Engineer: The starting design is a nanobody with this sequence: QVQLVETGGGLVQPGGSLKLSCAASGSIEDLIRMGWYRQAPGKQRELVATMFDDFPMISEDSVKGRFTISRDNAKNTVYLQMNSLKPEDTAVYYCNALDVSKKFGDYWGQGTQVTVSS

Its target is a DUF7674 domain-containing protein from Sphingobacterium: MKIIHKSDLLPLISAEIPEVSEEVNRLSSRENIAGAIQIVVTFMKDMLQHHNLPRVRWSMMFMGWLYGRSDAAVKEIIENLFVRSFNGMKRICNPQEWQSVETKIPYSLRSVYIRQLSSL

Folding the sequences together gives this model.
């Protein structure tokens, strides 16, 4: 099973979330993981604002799989940027929408989220 | 290059079951995703289910609980178990795979027809 490193992330995001591929390709470095993750967060917030919950849930599950396959450096960036964004996503949702999204947060990411809430 | 071959389609009565298979062959590096799309006559192709490694993802509520995806990594084969079939499940079912090659090559099978009718 191949471990996903920084150099793999941008092509994989472009393949799985083609809506953001042009924006991802405009990043100055192919190893700008922070930029790529912020683009995904912005995309998911936009989908929430348009009530496209299936696309949000898909993206959430993809990010959970990506987290599990990633090396430690990529994992840290996902934790600190993607998981940290969950409160922002929740604020966009009504309670039913958030429940629909929250139930699809993979356990690995939910564990990070709970830990981050406890350490604030 | 990766080739995908679907089998298991056919004609079935409403309430029946079918199991689709898709076997991958060729120059495979690492198939990180295998899954199923379907296209009914006059409709756009839609995602049915996919499997990233051993993690299944069912995309539509209309098939949730009726369809199950599984994968045999030793055979590079993905399966779609379809139960409680309805006429609206009638479509050509396409296998899809993503290999980890330089461009994360996205590959498609030629499709297998599933027809659910009385």

How does the binder sit?

Analyst: Against a mostly helical surface. The structures and binding outcomes here all come from prediction, not measurement. Numbering is sequential along each chain, not by an antibody scheme.

In CDR2, Phe52 lies against the target's Glu16, Trp58, Phe62 and Trp65, while Asp53 forms a salt bridge with target Arg69. In CDR1, Asp30 also pairs with that arginine, and Arg33 pairs with target Glu16. CDR3 rests Val100 and Phe104 near the target's N-terminus.

Engineer: Tag the mutant with leucine in place of Phe52 and methionine in place of Phe104: better, worse or tie?

Analyst: A predicted tie, so the starting design remains the current lead. Leu52 keeps target Phe62 and Trp65 but loses Glu16 and Trp58. Met104 keeps target Leu12 and trades Asp8 for Pro11. Gains elsewhere, including a salt bridge from binder Glu60 to target Arg57, may offset the losses.

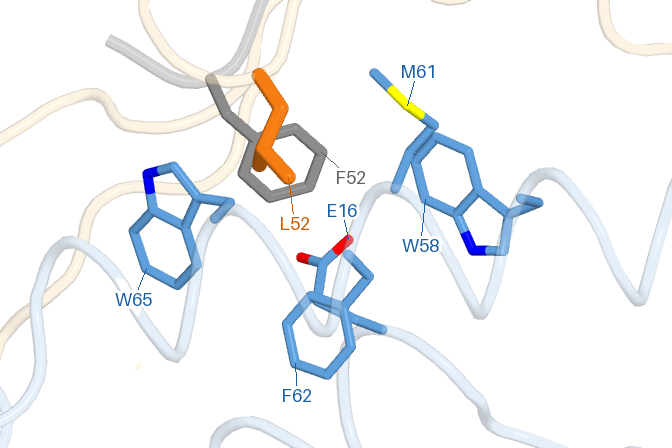
Leucine (orange) in place of Phe52 (gray), with target Glu16, Trp58, Phe62 and Trp65 in blue. The close-ups each come from a single predicted structure, whose polar contacts are dashed; the description keeps to bonds found in a majority of the models.

Engineer: Is the binder improved by phenylalanine in place of Asp53?

Analyst: It appears not; predicted binding worsens. Asp53 hydrogen-bonds to target Trp65 and pairs with Arg69, and a phenyl ring can do neither. That is an inferred cause, since the mutant has no reliable pose.

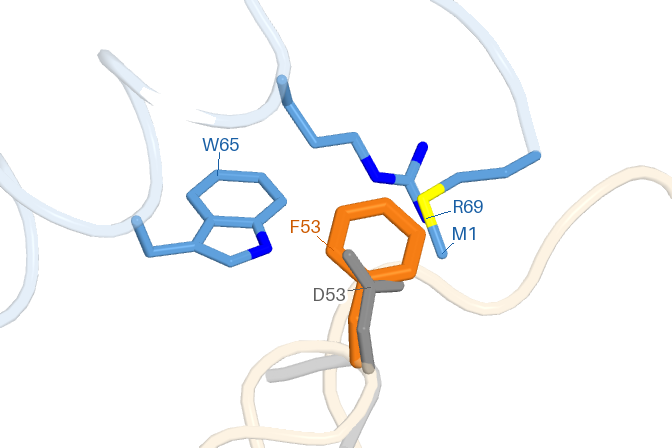
Phenylalanine in place of Asp53, overlaid on the earlier pose with target Met1, Trp65 and Arg69.

Engineer: Glutamate in place of both Ile32 and Arg33: keep or toss?

Analyst: Toss; modelled binding weakens. Ile32 nestles against target Trp65 and Arg69, and Arg33 complements target Glu16. The mutant's placement is uncertain. Repulsion from that glutamate is plausible, but either edit could be responsible.

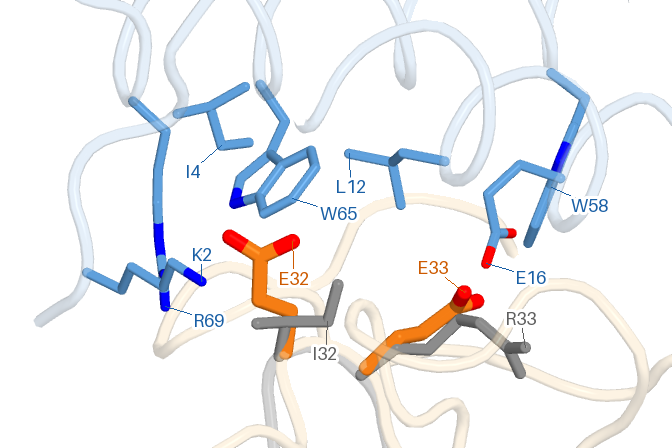
Glutamate in place of Ile32 and Arg33, overlaid on the earlier pose with target Glu16, Trp65 and Arg69.

Engineer: Better, worse or tie for aspartate in place of Phe52?

Analyst: Worse, by prediction. No clear pose emerges, but a short, charged side chain probably cannot replace a ring among the target's aromatic residues, where it would have to shed water.

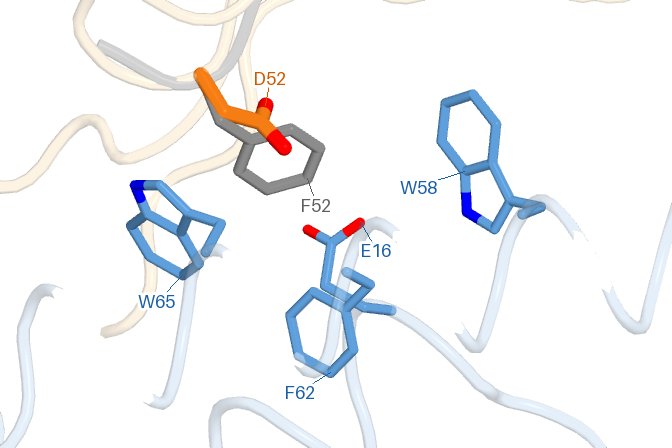
Aspartate in place of Phe52, overlaid on the earlier pose with target Glu16, Trp58, Phe62 and Trp65.

Engineer: Does valine in place of Arg33 improve the binder?

Analyst: Apparently not; computed binding worsens. Valine has neither the reach nor the charge for the salt bridge to target Glu16. Its contacts are unresolved, but this single edit suggests that the arginine matters in its own right.

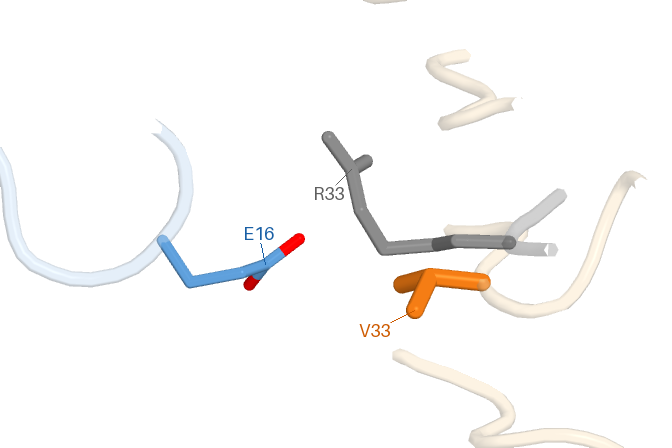
Valine in place of Arg33, with target Glu16.

Engineer: Leucine in place of Ile32, with alanine in place of Phe104: keep or toss?

Analyst: Toss; binding is expected to weaken. Leucine reshapes a side chain that meets target Trp65 and Arg69, while alanine removes a ring from target Asp8 and Leu12. The mutant lacks a dependable pose, and the two effects cannot be separated.

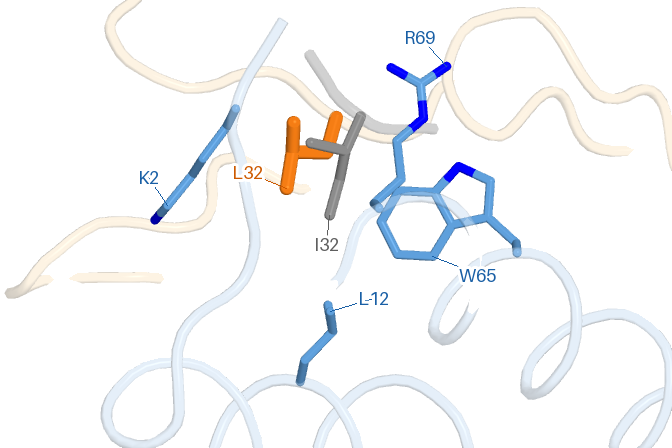
Leucine in place of Ile32, with target Lys2, Leu12, Trp65 and Arg69.

Engineer: How would you tag lysine in place of Phe52?

Analyst: Worse, as modelled. Lysine could in principle pair with target Glu16, but no settled pose supports that. Losing the ring's broad hydrophobic contact with target Trp58, Phe62 and Trp65 is the likely cost.

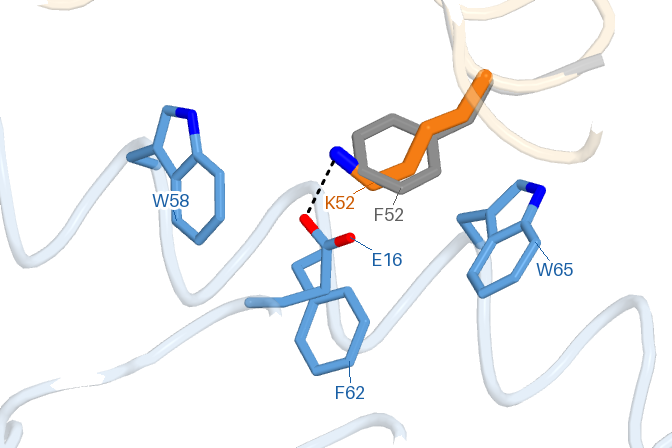
Lysine in place of Phe52, with target Glu16, Trp58, Phe62 and Trp65.

Engineer: Is the binder improved by glutamate in place of Asp53 and threonine in place of Leu98?

Analyst: It appears not; predicted binding declines. Glutamate retains the charge that suits target Arg69 but holds it farther out, and threonine shortens a side chain that grazes target Leu12 and Glu16. With the new contacts uncertain, either could be at fault.

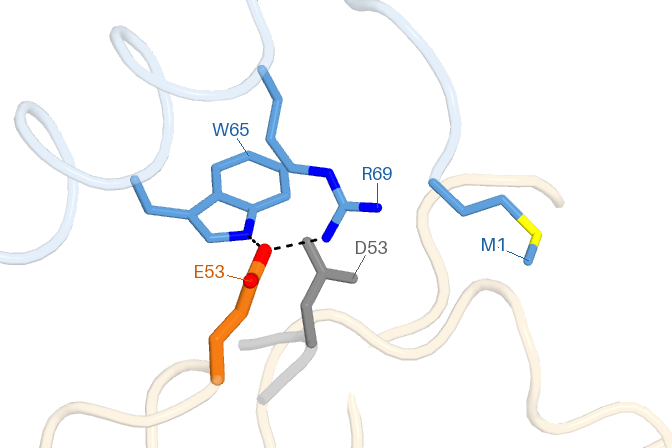
Glutamate in place of Asp53, with target Met1, Trp65 and Arg69.

Engineer: Keep or toss glutamine in place of Asp53, together with isoleucine in place of Ser59?

Analyst: Toss; computed binding weakens. Ser59 has no regular partner on the target, so I suspect the loss of Asp53's charge opposite target Arg69. However, the edits come together, and the mutant cannot be placed reliably.

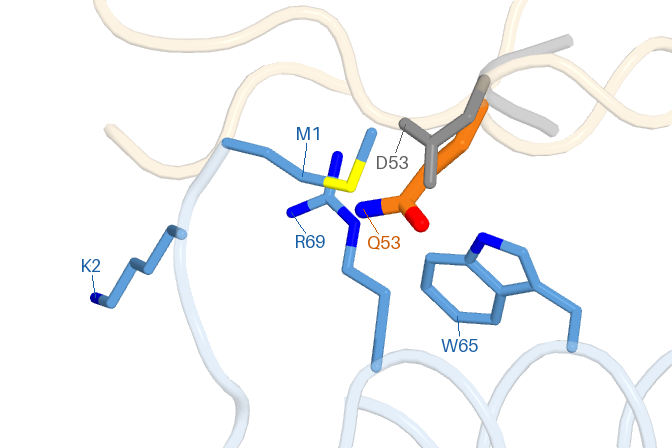
Glutamine in place of Asp53, overlaid on the earlier pose with target Met1, Lys2, Trp65 and Arg69.

Engineer: Tag glutamine in place of Asp106: better, worse or tie?

Analyst: Better, by prediction, and this mutant becomes the current lead. In CDR3, Asp106 makes no lasting contact, whereas Gln106 brushes target Ala15. Binder Glu60 gains a salt bridge to target Arg57, and binder Leu98 settles against target Glu16. Those two gains also appear in the earlier tie, so they may not explain much. Shedding a negative charge near an acidic stretch of helix may help.

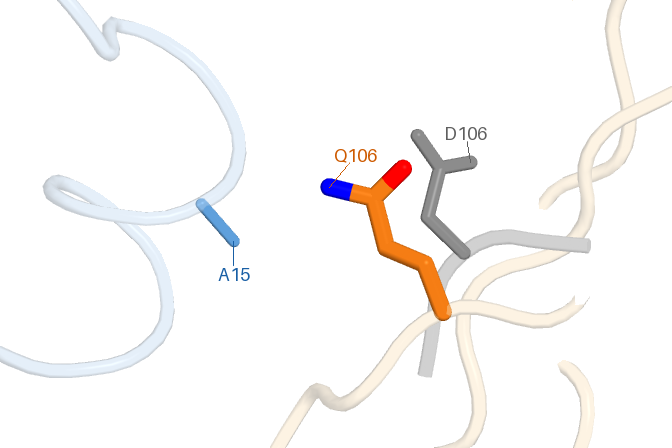
Glutamine in place of Asp106, with target Ala15.

Engineer: Does glutamate in place of Phe52 improve the current lead?

Analyst: It appears not; modelled binding is far worse. The ring lies against target Glu16, Phe62 and Trp65. Glutamate's position is unresolved, but it presumably sacrifices that packing and brings like charges together.

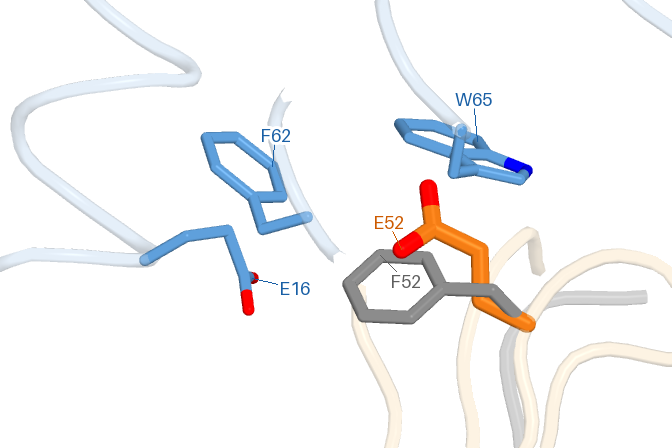
Glutamate in place of Phe52, overlaid on the earlier pose with target Glu16, Phe62 and Trp65.

Engineer: Arginine in place of Val100: keep or toss?

Analyst: Keep; predicted binding improves, and Arg100 joins Gln106 in the current lead. Valine simply rests on target Lys2. Arginine hydrogen-bonds to the backbone of target Ile3 and forms a salt bridge with target Asp8, so its length and charge seem to suit this spot. Binder Phe55 and Leu98 also gain packing, although binder Asp53 loses its hydrogen bond to target Trp65.

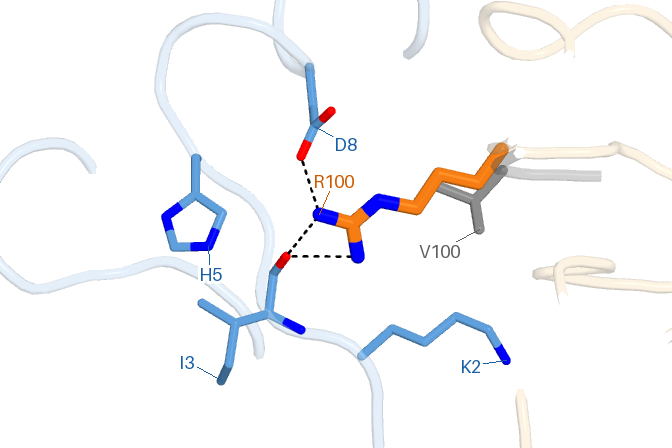
Arginine in place of Val100, with target Lys2, Ile3, His5 and Asp8.

Engineer: Which tag fits phenylalanine in place of Leu98?

Analyst: A computed tie, so the current lead keeps leucine. Leu98 contacts target Ala15, while the ring meets target Pro11 and Leu12. Binder Phe104 loses target Asp8 and Pro11, suggesting that the two rings compete for one surface and cancel the gains elsewhere.

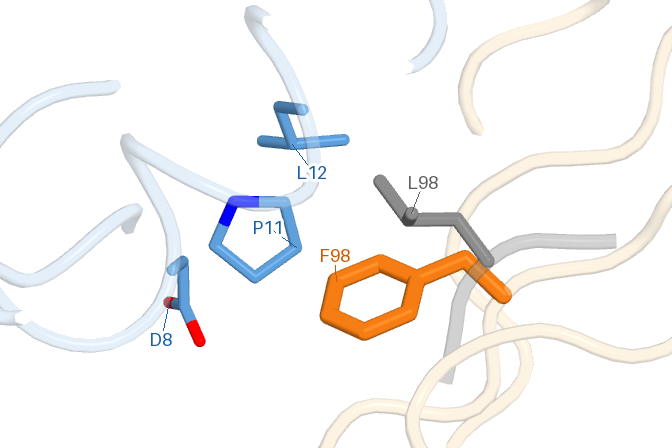
Phenylalanine in place of Leu98, with the old binder overlaid on the new pose beside target Asp8, Pro11 and Leu12.

Engineer: Is the binder improved by phenylalanine in place of Pro56 and serine in place of Phe104?

Analyst: It appears so, by a large predicted margin, and both edits enter the current lead. The contacts at these positions don't explain it. Pro56 skims target Met61 and Phe104 covers target Asp8, Pro11 and Leu12, yet neither replacement holds a consistent contact.

Elsewhere, binder Asp54 gains a hydrogen bond to target Trp65, binder Leu47 reaches target Pro18, and binder Leu98 shifts from target Ala15 to Pro11. The binder may be reseating, but neither edit can take the credit alone.

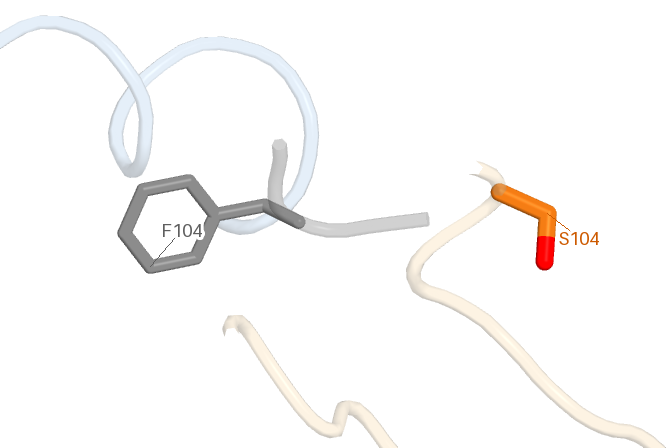
Serine in place of Phe104, with no target residue near enough to draw.

Engineer: Phenylalanine in place of Asp53, now on this lead: keep or toss?

Analyst: Toss; expected binding worsens again. Here Asp53 only grazes target Lys2, while the ring lies against target Lys2, Ile4 and Trp65. Binder Asp30 loses its packing on that lysine. The added contact apparently fails to repay the loss of an acid beside a positive patch.

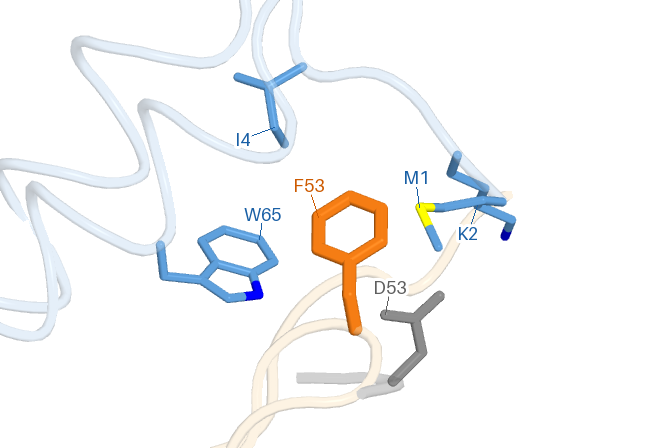
Phenylalanine in place of Asp53, with target Met1, Lys2, Ile4 and Trp65.

Engineer: Better, worse or tie for threonine in place of Met57?

Analyst: Better, as modelled, so Thr57 joins the current lead. Both side chains touch target Met61 only lightly, and binder Asp30 loses its packing on target Lys2. The contacts leave this gain unexplained.

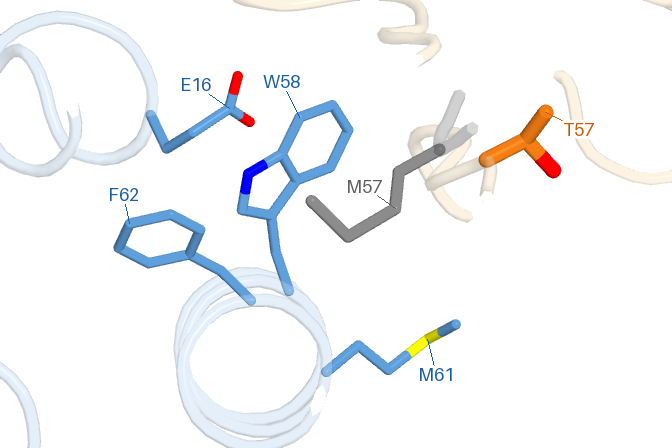
Threonine in place of Met57, with target Glu16, Trp58, Met61 and Phe62.

Engineer: Does asparagine in place of Phe52 improve the binder?

Analyst: It appears not; predicted binding falls sharply. No trustworthy pose replaces the ring's packing against target Glu16, Phe62 and Trp65. Asparagine is neutral, so lost hydrophobic bulk is the likely thread linking it to the charged replacements.

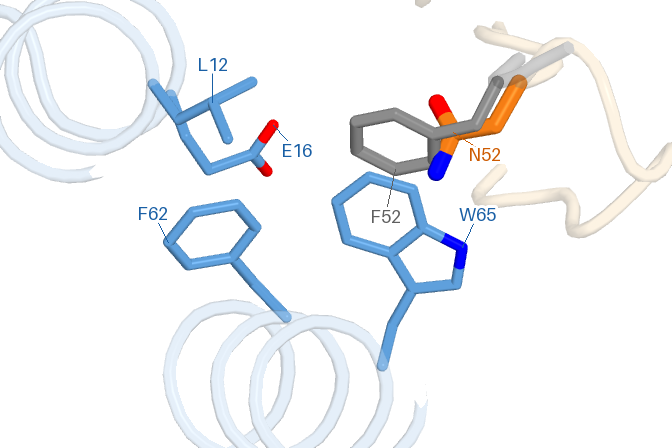
Asparagine in place of Phe52, with target Leu12, Glu16, Phe62 and Trp65.

Engineer: Which design comes out best overall?

Analyst: The one carrying Phe56, Thr57, Arg100, Ser104 and Gln106. Its interface is confidently modelled, and it is predicted to bind far better than the start: QVQLVETGGGLVQPGGSLKLSCAASGSIEDLIRMGWYRQAPGKQRELVATMFDDFFTISEDSVKGRFTISRDNAKNTVYLQMNSLKPEDTAVYYCNALDRSKKSGQYWGQGTQVTVSS

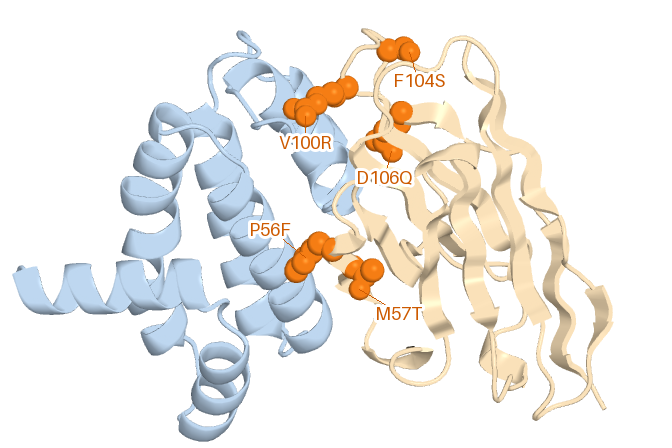
The whole final complex, with the target pale blue, the binder pale orange and the side chains that differ from the start as orange spheres.

Engineer: What does this target want from a binder?

Analyst: The predictions favor a hydrophobic center surrounded by matched charges. Binder position 52 needs a large nonpolar side chain against target Phe62 and Trp65. Phenylalanine serves, and leucine ties within a double mutant. In the final model, binder Ile32 and Ile58 extend that packing, and Phe56 also reaches target Trp65, though that contact is absent when the edit first appears.

Around this center, they favor arginine at binder positions 33 and 100, facing target Glu16 and Asp8 respectively, and aspartate at 53, which joins binder Asp54 opposite target Arg69. Glutamine at 106, threonine at 57 and the pairing of Phe56 with Ser104 are also favored, for less clear reasons.

They argue against polar or charged residues at 52, against removing Arg33, and against trading Asp53 for a ring, even one that touches more of the target.